Mutating a minibinder against a Rhodanobacter RES domain protein

Our target is a RES domain-containing protein from Rhodanobacter, possibly just one domain of it.

Target sequence: MRLWRLSRHASLDGRGGLFAAGRWHSQGRPVLYTATSPSGALVEVLVHLDVEPQEIPDGYRLLGVDVPDDAMNDARGEPMVGRSPNLDGSRALGDAWLRGCDSLLCRVPSAIISHTDNVLINPAHPDMTKVVLSIDEPFTFDGRLLGVVE

Starting minibinder: SRRRMELARQALRAAARLTVEELDELDDPDVLREYVEALARELGATDAEESAVEQGVRRMIFLTFSMF

Predicted structure:
């Protein structure tokens, strides 16, 4: 099964989670946020990057991340986290999943587009050794995605 | 507050101009503190507002190393 990131950093260590909280984790643990499609990763990045078009950093890469099919099948059921309507609830669920370390993957709802799931990867899980970066290619944002000329 | 949100956004935009290697150097707590202090002075942040500047910088680190 292939998951997707759009990032300037090809490493899969998820160390950004040590520096800031996200929707599904409190600051202090490695975590990796991925999408189930390249377009899903792009939408999430565009929402969160929050810079002007001319301020987009160089060096973005499209990353394909292969995970074991059985790890993905375990995550295909009802999302283990994502029933909470607020950030405190979603962080508590994600923190429990990270701390428990019971599964490699956790399927979570996108906050951006309904009927869309994203997949978290726990870098501390023993099966992280089975995760493979299989696609790593330069990515250029199409100017029409940014939509703005002053 | 609106002021703190704006400072965090400005700090995120400033940190976006850093290279991945420069962002990597912010793993050292002393380097991070010095960068945040210098950036807070540049942005006109008060001592009480410096945490908003730090939040914006930390947000860019997260976006780079963990997010989508």
């Amino acid at each position: 099964m292939r998951l997707w990131r759009l990032s300037r950093h090809a490493s899969l260590d998820g160390r950004g989670g040590l520096f800031a909280a996200g929707r599904w984790h409190s600051q202090g643990r490695p975590v990796l946020y991925t999408a189930t499609s390249p377009s899903g990763a792009l939408v999430e990045v565009l929402v969160h990057l929050d810079v002007e078009p001319q301020e987009i950093p160089d060096g973005y890469r499209l990353l394909g991340v292969d995970v074991p099919d059985d790890a993905m099948n375990d995550a295909r059921g009802e999302p283990m986290v994502g029933r909470s309507p607020n950030l405190d609830g979603s962080r508590a669920l994600g923190d429990a999943w990270l701390r428990g370390c019971d599964s490699l993957l956790c399927r979570v709802p996108s906050a951006i587009i309904s009927h869309t799931d994203n997949v978290l990867i726990n870098p501390a899980h023993p099966d992280m050794t089975k995760v493979v970066l299989s696609i790593d290619e330069p990515f250029t944002f199409d100017g029409r995605l940014l939509g703005v000329v002053e | 507050s609106r002021r703190r949100m704006e400072l965090a956004r400005q700090a995120l935009r400033a940190a976006a101009r850093l290279t991945v290697e420069e962002l990597d150097e912010l793993d050292d707590p002393d380097v991070l503190r010095e960068y945040v202090e210098a950036l807070a002075r540049e942005l006109g942040a008060t001592d009480a507002e410096e945490s908003a500047v730090e939040q914006g910088v930390r947000r860019m680190i997260f976006l780079t190393f963990s997010m989508f």

Every structure and binding effect here is a computed prediction, and none comes from a measurement.

Candidate 1. We begin in the binder's first helix, with Arg13→Leu. Of the two, the parent sequence and the leucine variant, neither is predicted to be the better binder. Arginine forms a salt bridge with the target's Glu55, whereas leucine rests against that residue and Val51. The binder's Ala16 and Met67 also pick up contacts, so the new interactions may offset the lost charge pair. We keep the parent.

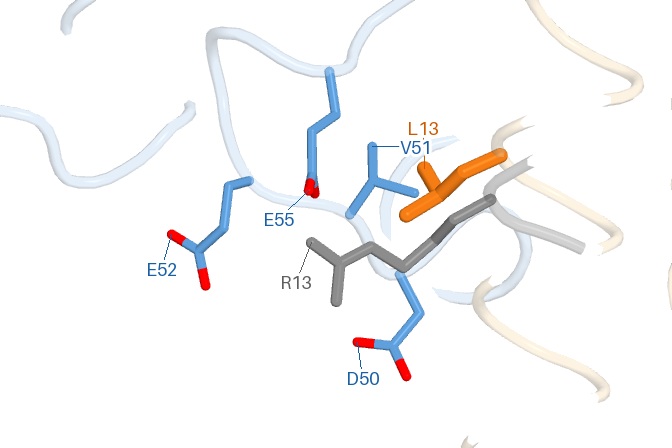
Arg13→Leu beside target Asp50, Val51, Glu52 and Glu55, with the old side chain gray, the new one orange and the target's residues blue. Dashes in these pictures mark polar contacts in a single prediction; the text counts only contacts that most of the models share.

Candidate 2. Next is Leu18→Phe, in the loop after that helix. On this prediction, the mutation would make binding weaker. Either residue hydrogen-bonds to the target's Arg8 through its backbone. The losses lie elsewhere: binder Val20 leaves target His9, and binder Arg58 stops packing against target Phe19. Perhaps the ring shifts the surrounding helices. Leucine stays.

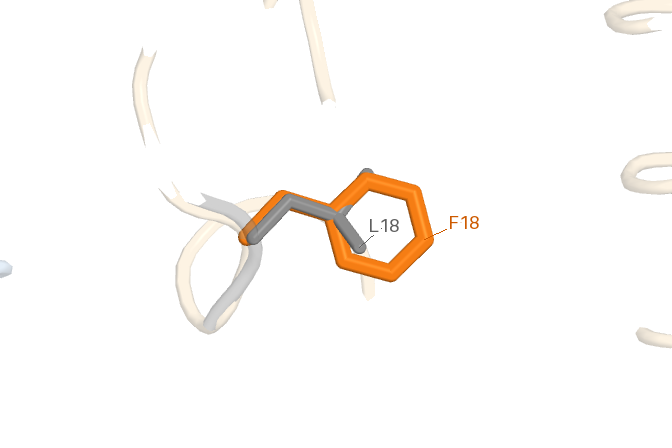
Leu18→Phe, with no target residue near enough to be drawn.

Candidate 3. Now we move to the second helix, with Leu23→Gln. If this goes ahead, the parent sequence is expected to be the better binder by a wide margin. Both side chains only graze the target's Arg8, so the contacts don't explain it. Leucine may help hold the binder's own fold together, a job that polar glutamine would do poorly.

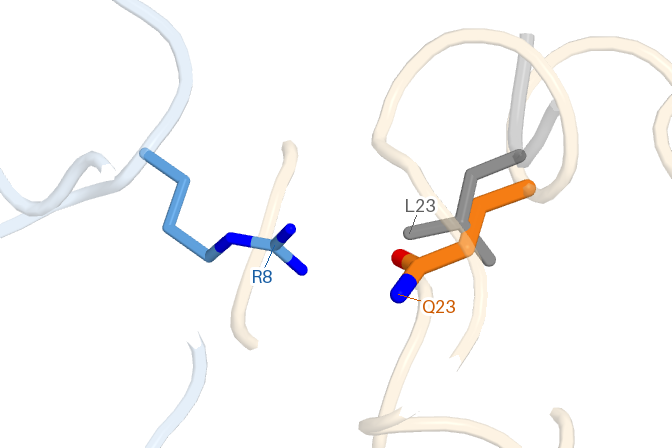
Leu23→Gln near target Arg8.

Candidate 4. At the same position, we try Leu23→Ile. Between parent and variant, the predicted better binder is the parent. Isoleucine also just brushes target Arg8, but other contacts move. Binder Leu12, Arg59 and Met60 gain some, while binder Arg58 loses its packing on target Phe19, and binder Phe62 its packing on target Gly16 and Ala20. I infer that leucine's shape matters as well as its hydrophobicity, and we retain it.

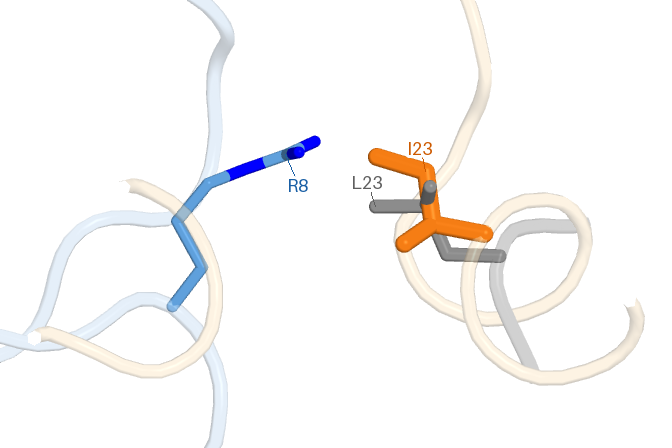
Leu23→Ile near target Arg8.

Candidate 5. Back in the first helix, we have Arg13→Ser. The prediction is that binding would weaken. The salt bridge to target Glu55 becomes a hydrogen bond, and binder Arg9 loses its salt bridge to target Asp50, though Leu12 and Ala16 gain packing. Remember that leucine gives up the Glu55 bridge at no net cost. Serine may be too small to compensate, or the disturbance at Arg9 may matter more. Arginine remains.

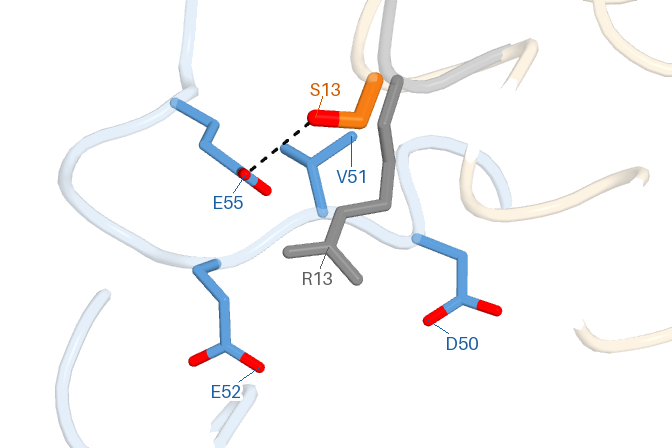
Arg13→Ser beside target Asp50, Val51, Glu52 and Glu55.

Candidate 6. Consider Asp27→Asn, in the second helix. With this mutation made, the parent should remain the better binder, according to the model. Asparagine still lies against the target's Phe19 but has no charge to form aspartate's salt bridge with Arg15. Binder Val20, Arg58 and Ser66 also lose some packing. Since the side chains are so alike in size, the charge is the likely difference.

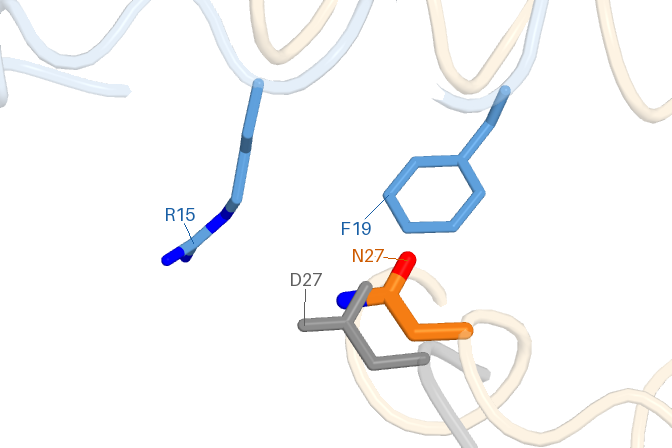
Asp27→Asn beside target Arg15 and Phe19.

Candidate 7. We turn to the fourth helix and Thr64→Val. Of the two sequences, the variant is predicted to bind better. The residue keeps its backbone hydrogen bond to target Ser7 and adds another to target Arg5. Valine has nearly threonine's shape, with a methyl in place of the hydroxyl. Removing that polar group may let the backbone settle more comfortably against this target strand. This becomes our parent sequence.

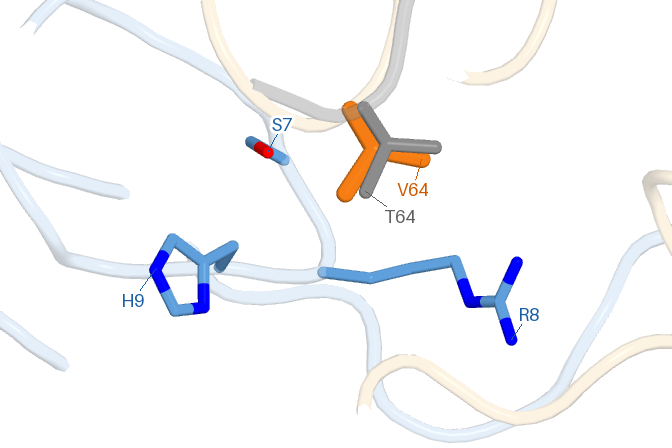
Thr64→Val beside target Ser7, Arg8 and His9.

Candidate 8. At the binder's last residue, we try Phe68→Val. On this prediction, binding would be weaker. Phenylalanine packs against the target's Tyr33, Thr34, Ala35, Glu44 and Asn118, and pairs backbone to backbone with Leu6 and Tyr33. Valine finds Ala41 but loses Ala35, Asn118 and that backbone pairing, while binder Met67 gains contact with target Tyr33. A short, branched side chain probably cannot fill this pocket with its backbone in place. We keep phenylalanine.

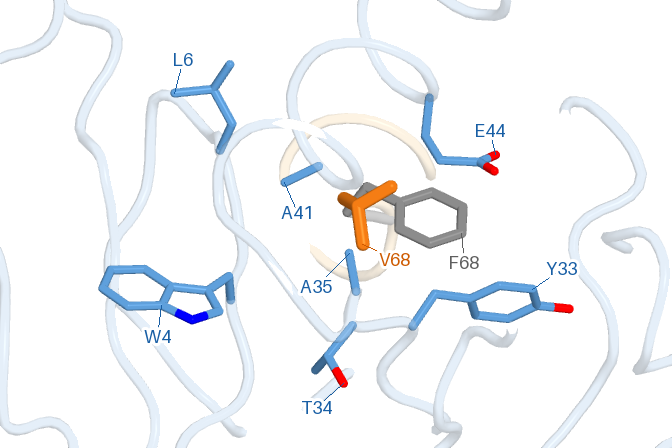
Phe68→Val among target Trp4, Leu6, Tyr33, Thr34, Ala35, Ala41 and Glu44.

Candidate 9. Now comes Val64→Ala. If we make this change, the parent is predicted to be roughly matched as a binder. Alanine preserves the backbone bonds to target Arg5 and Ser7 and touches His9. Elsewhere, binder Leu32 reaches target Phe19, and binder Met67 loses its backbone bond to target Arg5. A small nonpolar residue thus seems sufficient here, with or without branching. With nothing gained, valine stays.

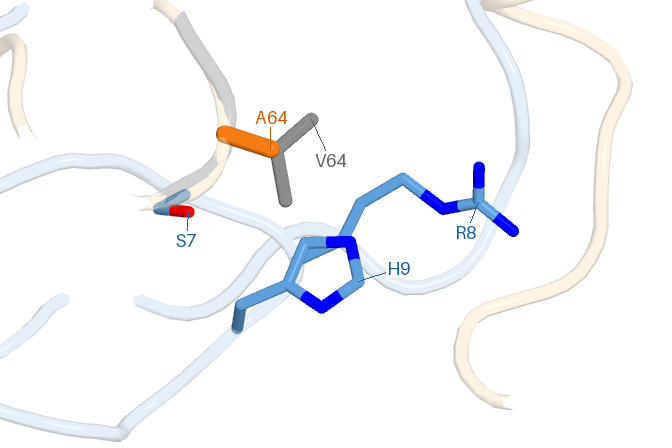
Val64→Ala beside target Ser7, Arg8 and His9.

Candidate 10. We return to the second helix for Asp27→Val. Comparing the two, the model favors the parent as the better binder. Like asparagine, valine keeps the contact with target Phe19 and forfeits the salt bridge with target Arg15. This time no other contacts change, which strengthens the case for an acidic side chain here.

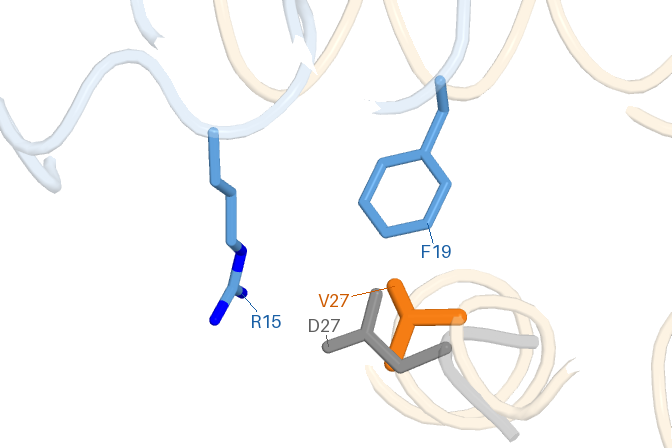
Asp27→Val beside target Arg15 and Phe19.

Candidate 11. Next, in the fourth helix, is Arg59→Lys. The computed effect is weaker binding. Arginine hydrogen-bonds to the target's His48, whereas lysine makes only glancing contact with His48 and Ala20. Both are positive, so what counts is presumably the reach and hydrogen-bonding geometry of arginine's guanidinium group. We keep arginine.

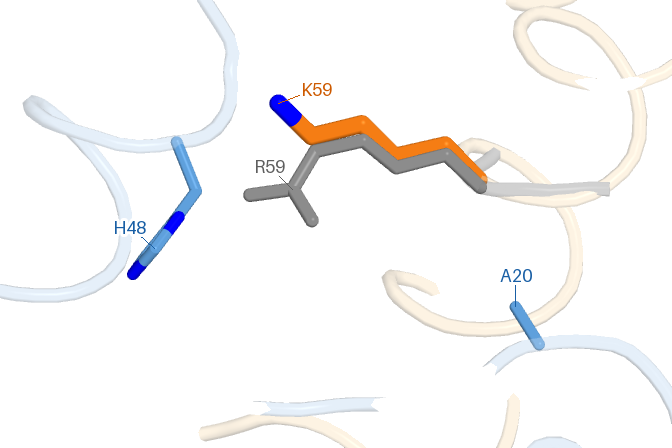
Arg59→Lys near target Ala20 and His48.

Candidate 12. One turn along, we have Phe62→Val. Should this go ahead, the parent is expected to be the better binder. The ring spans the target's Gly16, Ala20, Gly22, His25 and Tyr33, and valine reaches only Gly16 and Ala20. Binder Arg13 and Met67 find new contacts, but Arg13 loses its salt bridge, and Arg59 and Val64 lose hydrogen bonds. The target's small residues seem to leave a hollow that needs a large side chain, so phenylalanine remains.

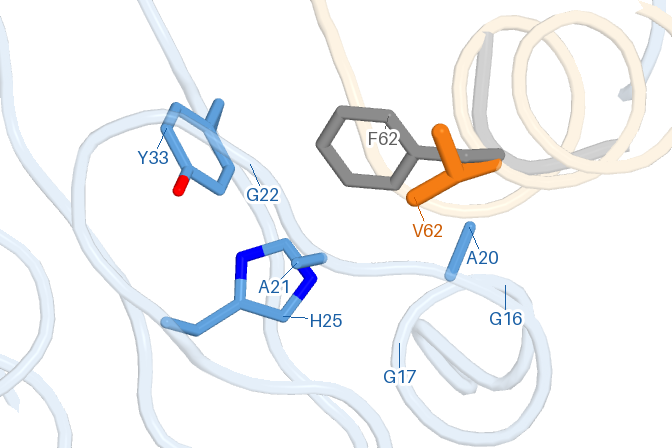
Phe62→Val among target Gly16, Ala20, Gly22, His25 and Tyr33.

Candidate 13. In the first helix, we try Leu12→Tyr. Of the parent and the variant, the predicted better binder is the variant. Leucine only skims the target's His48, Leu49 and Asp50. Tyrosine packs against Leu49 and hydrogen-bonds to the backbone of His48 and Leu49, so its length and hydroxyl plausibly turn a near miss into a real contact. Meanwhile, binder Leu32 meets target Phe19, binder Leu63 shifts from target His48 to Leu49, and binder Arg59 loses its bond to His48. We carry Tyr12 forward alongside Val64.

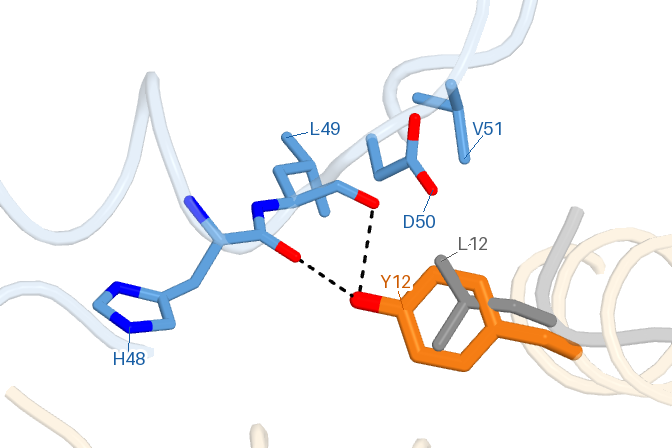
Leu12→Tyr beside target His48, Leu49, Asp50 and Val51.

Candidate 14. Here is Asp27→Trp. On this prediction, binding would be much weaker. Tryptophan lies against the target's Arg15, Leu18 and Phe19, but the salt bridge is gone. Binder Tyr12 also loses its hold on target Leu49, and binder Leu32 comes away from target Phe19. The bulky ring may push the binder out of position, compounding the loss of charge. Aspartate stays.

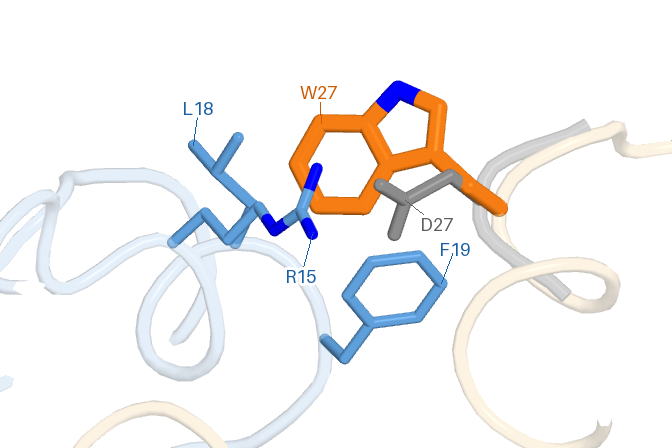
Asp27→Trp beside target Arg15, Leu18 and Phe19.

Candidate 15. In the fourth helix, we make Leu63→Glu. If this goes ahead, the parent is predicted to be outperformed. Leucine packs against target Leu49, while glutamate only brushes Arg5, Ser7, His48 and Leu49. Binder Tyr12 trades its Leu49 contacts for a hydrogen bond to the backbone of target Asp50, and binder Arg59 bonds to the backbone of target His48. Binder Asp27 even loses its salt bridge, so that pairing is not indispensable. The contacts don't clearly explain the gain, though an acid near the target's Arg5 may help. Glu63 joins the parent sequence.

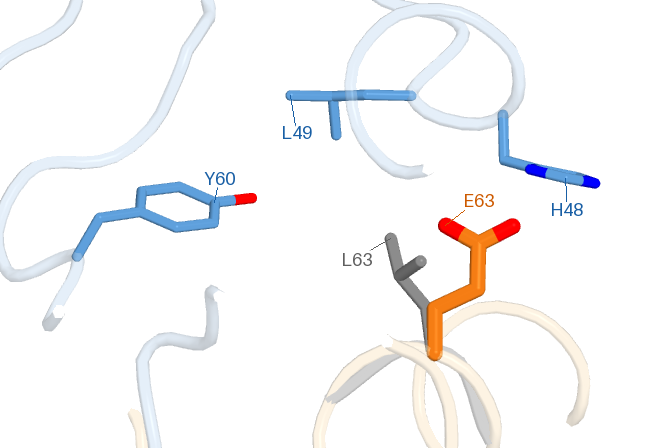
Leu63→Glu near target His48, Leu49 and Tyr60.

Candidate 16. At the tail again, we try Phe68→Met. Neither parent nor variant comes out as the better binder in the model. Methionine touches the same target residues as the ring and keeps the backbone pairing with Tyr33, though not with Leu6. Taken with the valine result, this suggests that the pocket needs hydrophobic reach more than aromaticity. The parent is unchanged.

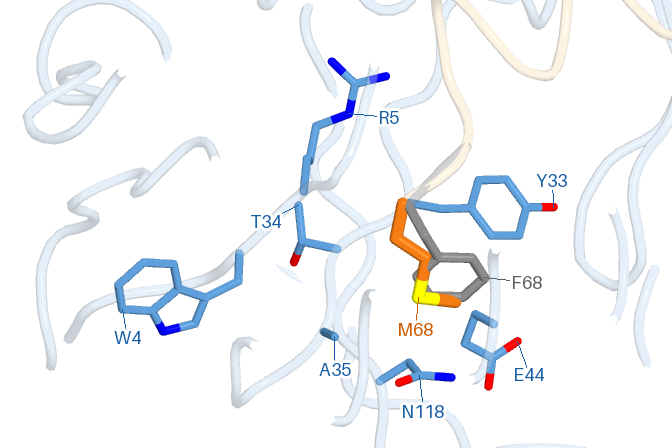
Phe68→Met among target Tyr33, Thr34, Ala35, Glu44 and Asn118.

Candidate 17. We go to the third helix for Leu32→Trp. The prediction is for far weaker binding. Leucine sits against the target's Phe19, but tryptophan makes no lasting contact with the target. Binder Ala16 loses its backbone bond to target Arg8, and binder Arg58 its bond to the backbone of target Phe19. The ring is probably too large for this space and disturbs the nearby helices. We keep leucine.

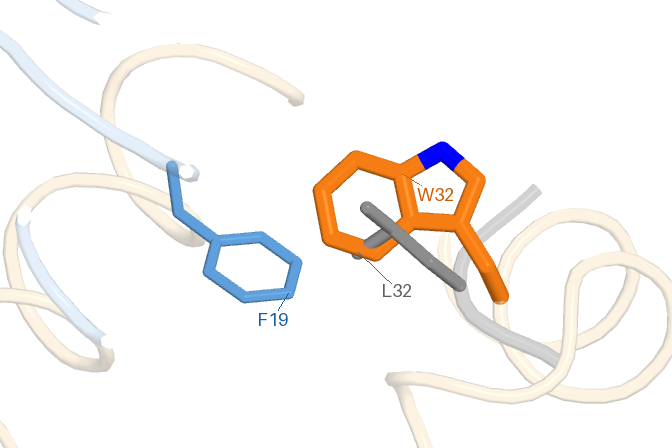
Leu32→Trp near target Phe19.

Our best design, then, carries Leu12→Tyr + Leu63→Glu + Thr64→Val. It is predicted to bind far better than the starting design, with a confidently modelled interface.

Final sequence: SRRRMELARQAYRAAARLTVEELDELDDPDVLREYVEALARELGATDAEESAVEQGVRRMIFEVFSMF

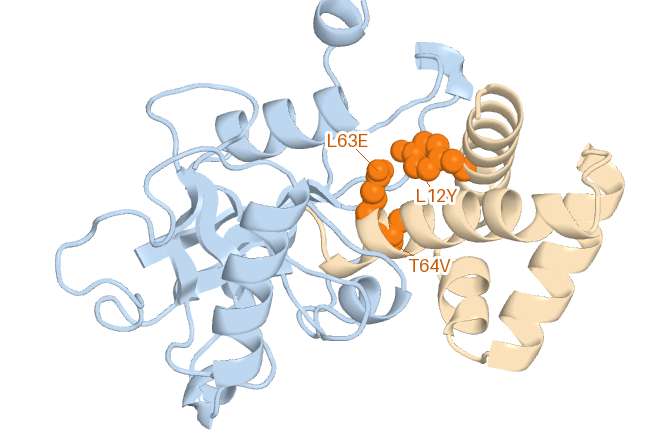
The final complex, with the target pale blue, the binder pale orange and the side chains that differ from the start as orange spheres.

So what does this target want? The predictions favor a binder anchored by its fourth helix and tail. That means a large ring at position 62, in the hollow by target Gly16 and Ala20, and phenylalanine or methionine at 68, beside target Tyr33. They favor valine or alanine at 64, glutamate over leucine at 63, and arginine over lysine at 59. Binder Ser66, never varied here, hydrogen-bonds extensively to the target's backbone.

Around that anchor, the predictions favor tyrosine at 12, reaching the target's His48 loop, and arginine or leucine at 13. Target Phe19 is surrounded by binder Asp27, Leu32, Arg58 and Ile61. Aspartate is preferred at 27, even though the final model has binder Asp24 supplying the salt bridge to target Arg15.

The predictions argue against shrinking positions 62 or 68 to valine, putting serine at 13, or crowding target Phe19 with tryptophan at 27 or 32. They also favor leaving the binder's Leu18 and Leu23 alone, since side chains that hardly meet the target may still position the ones that do.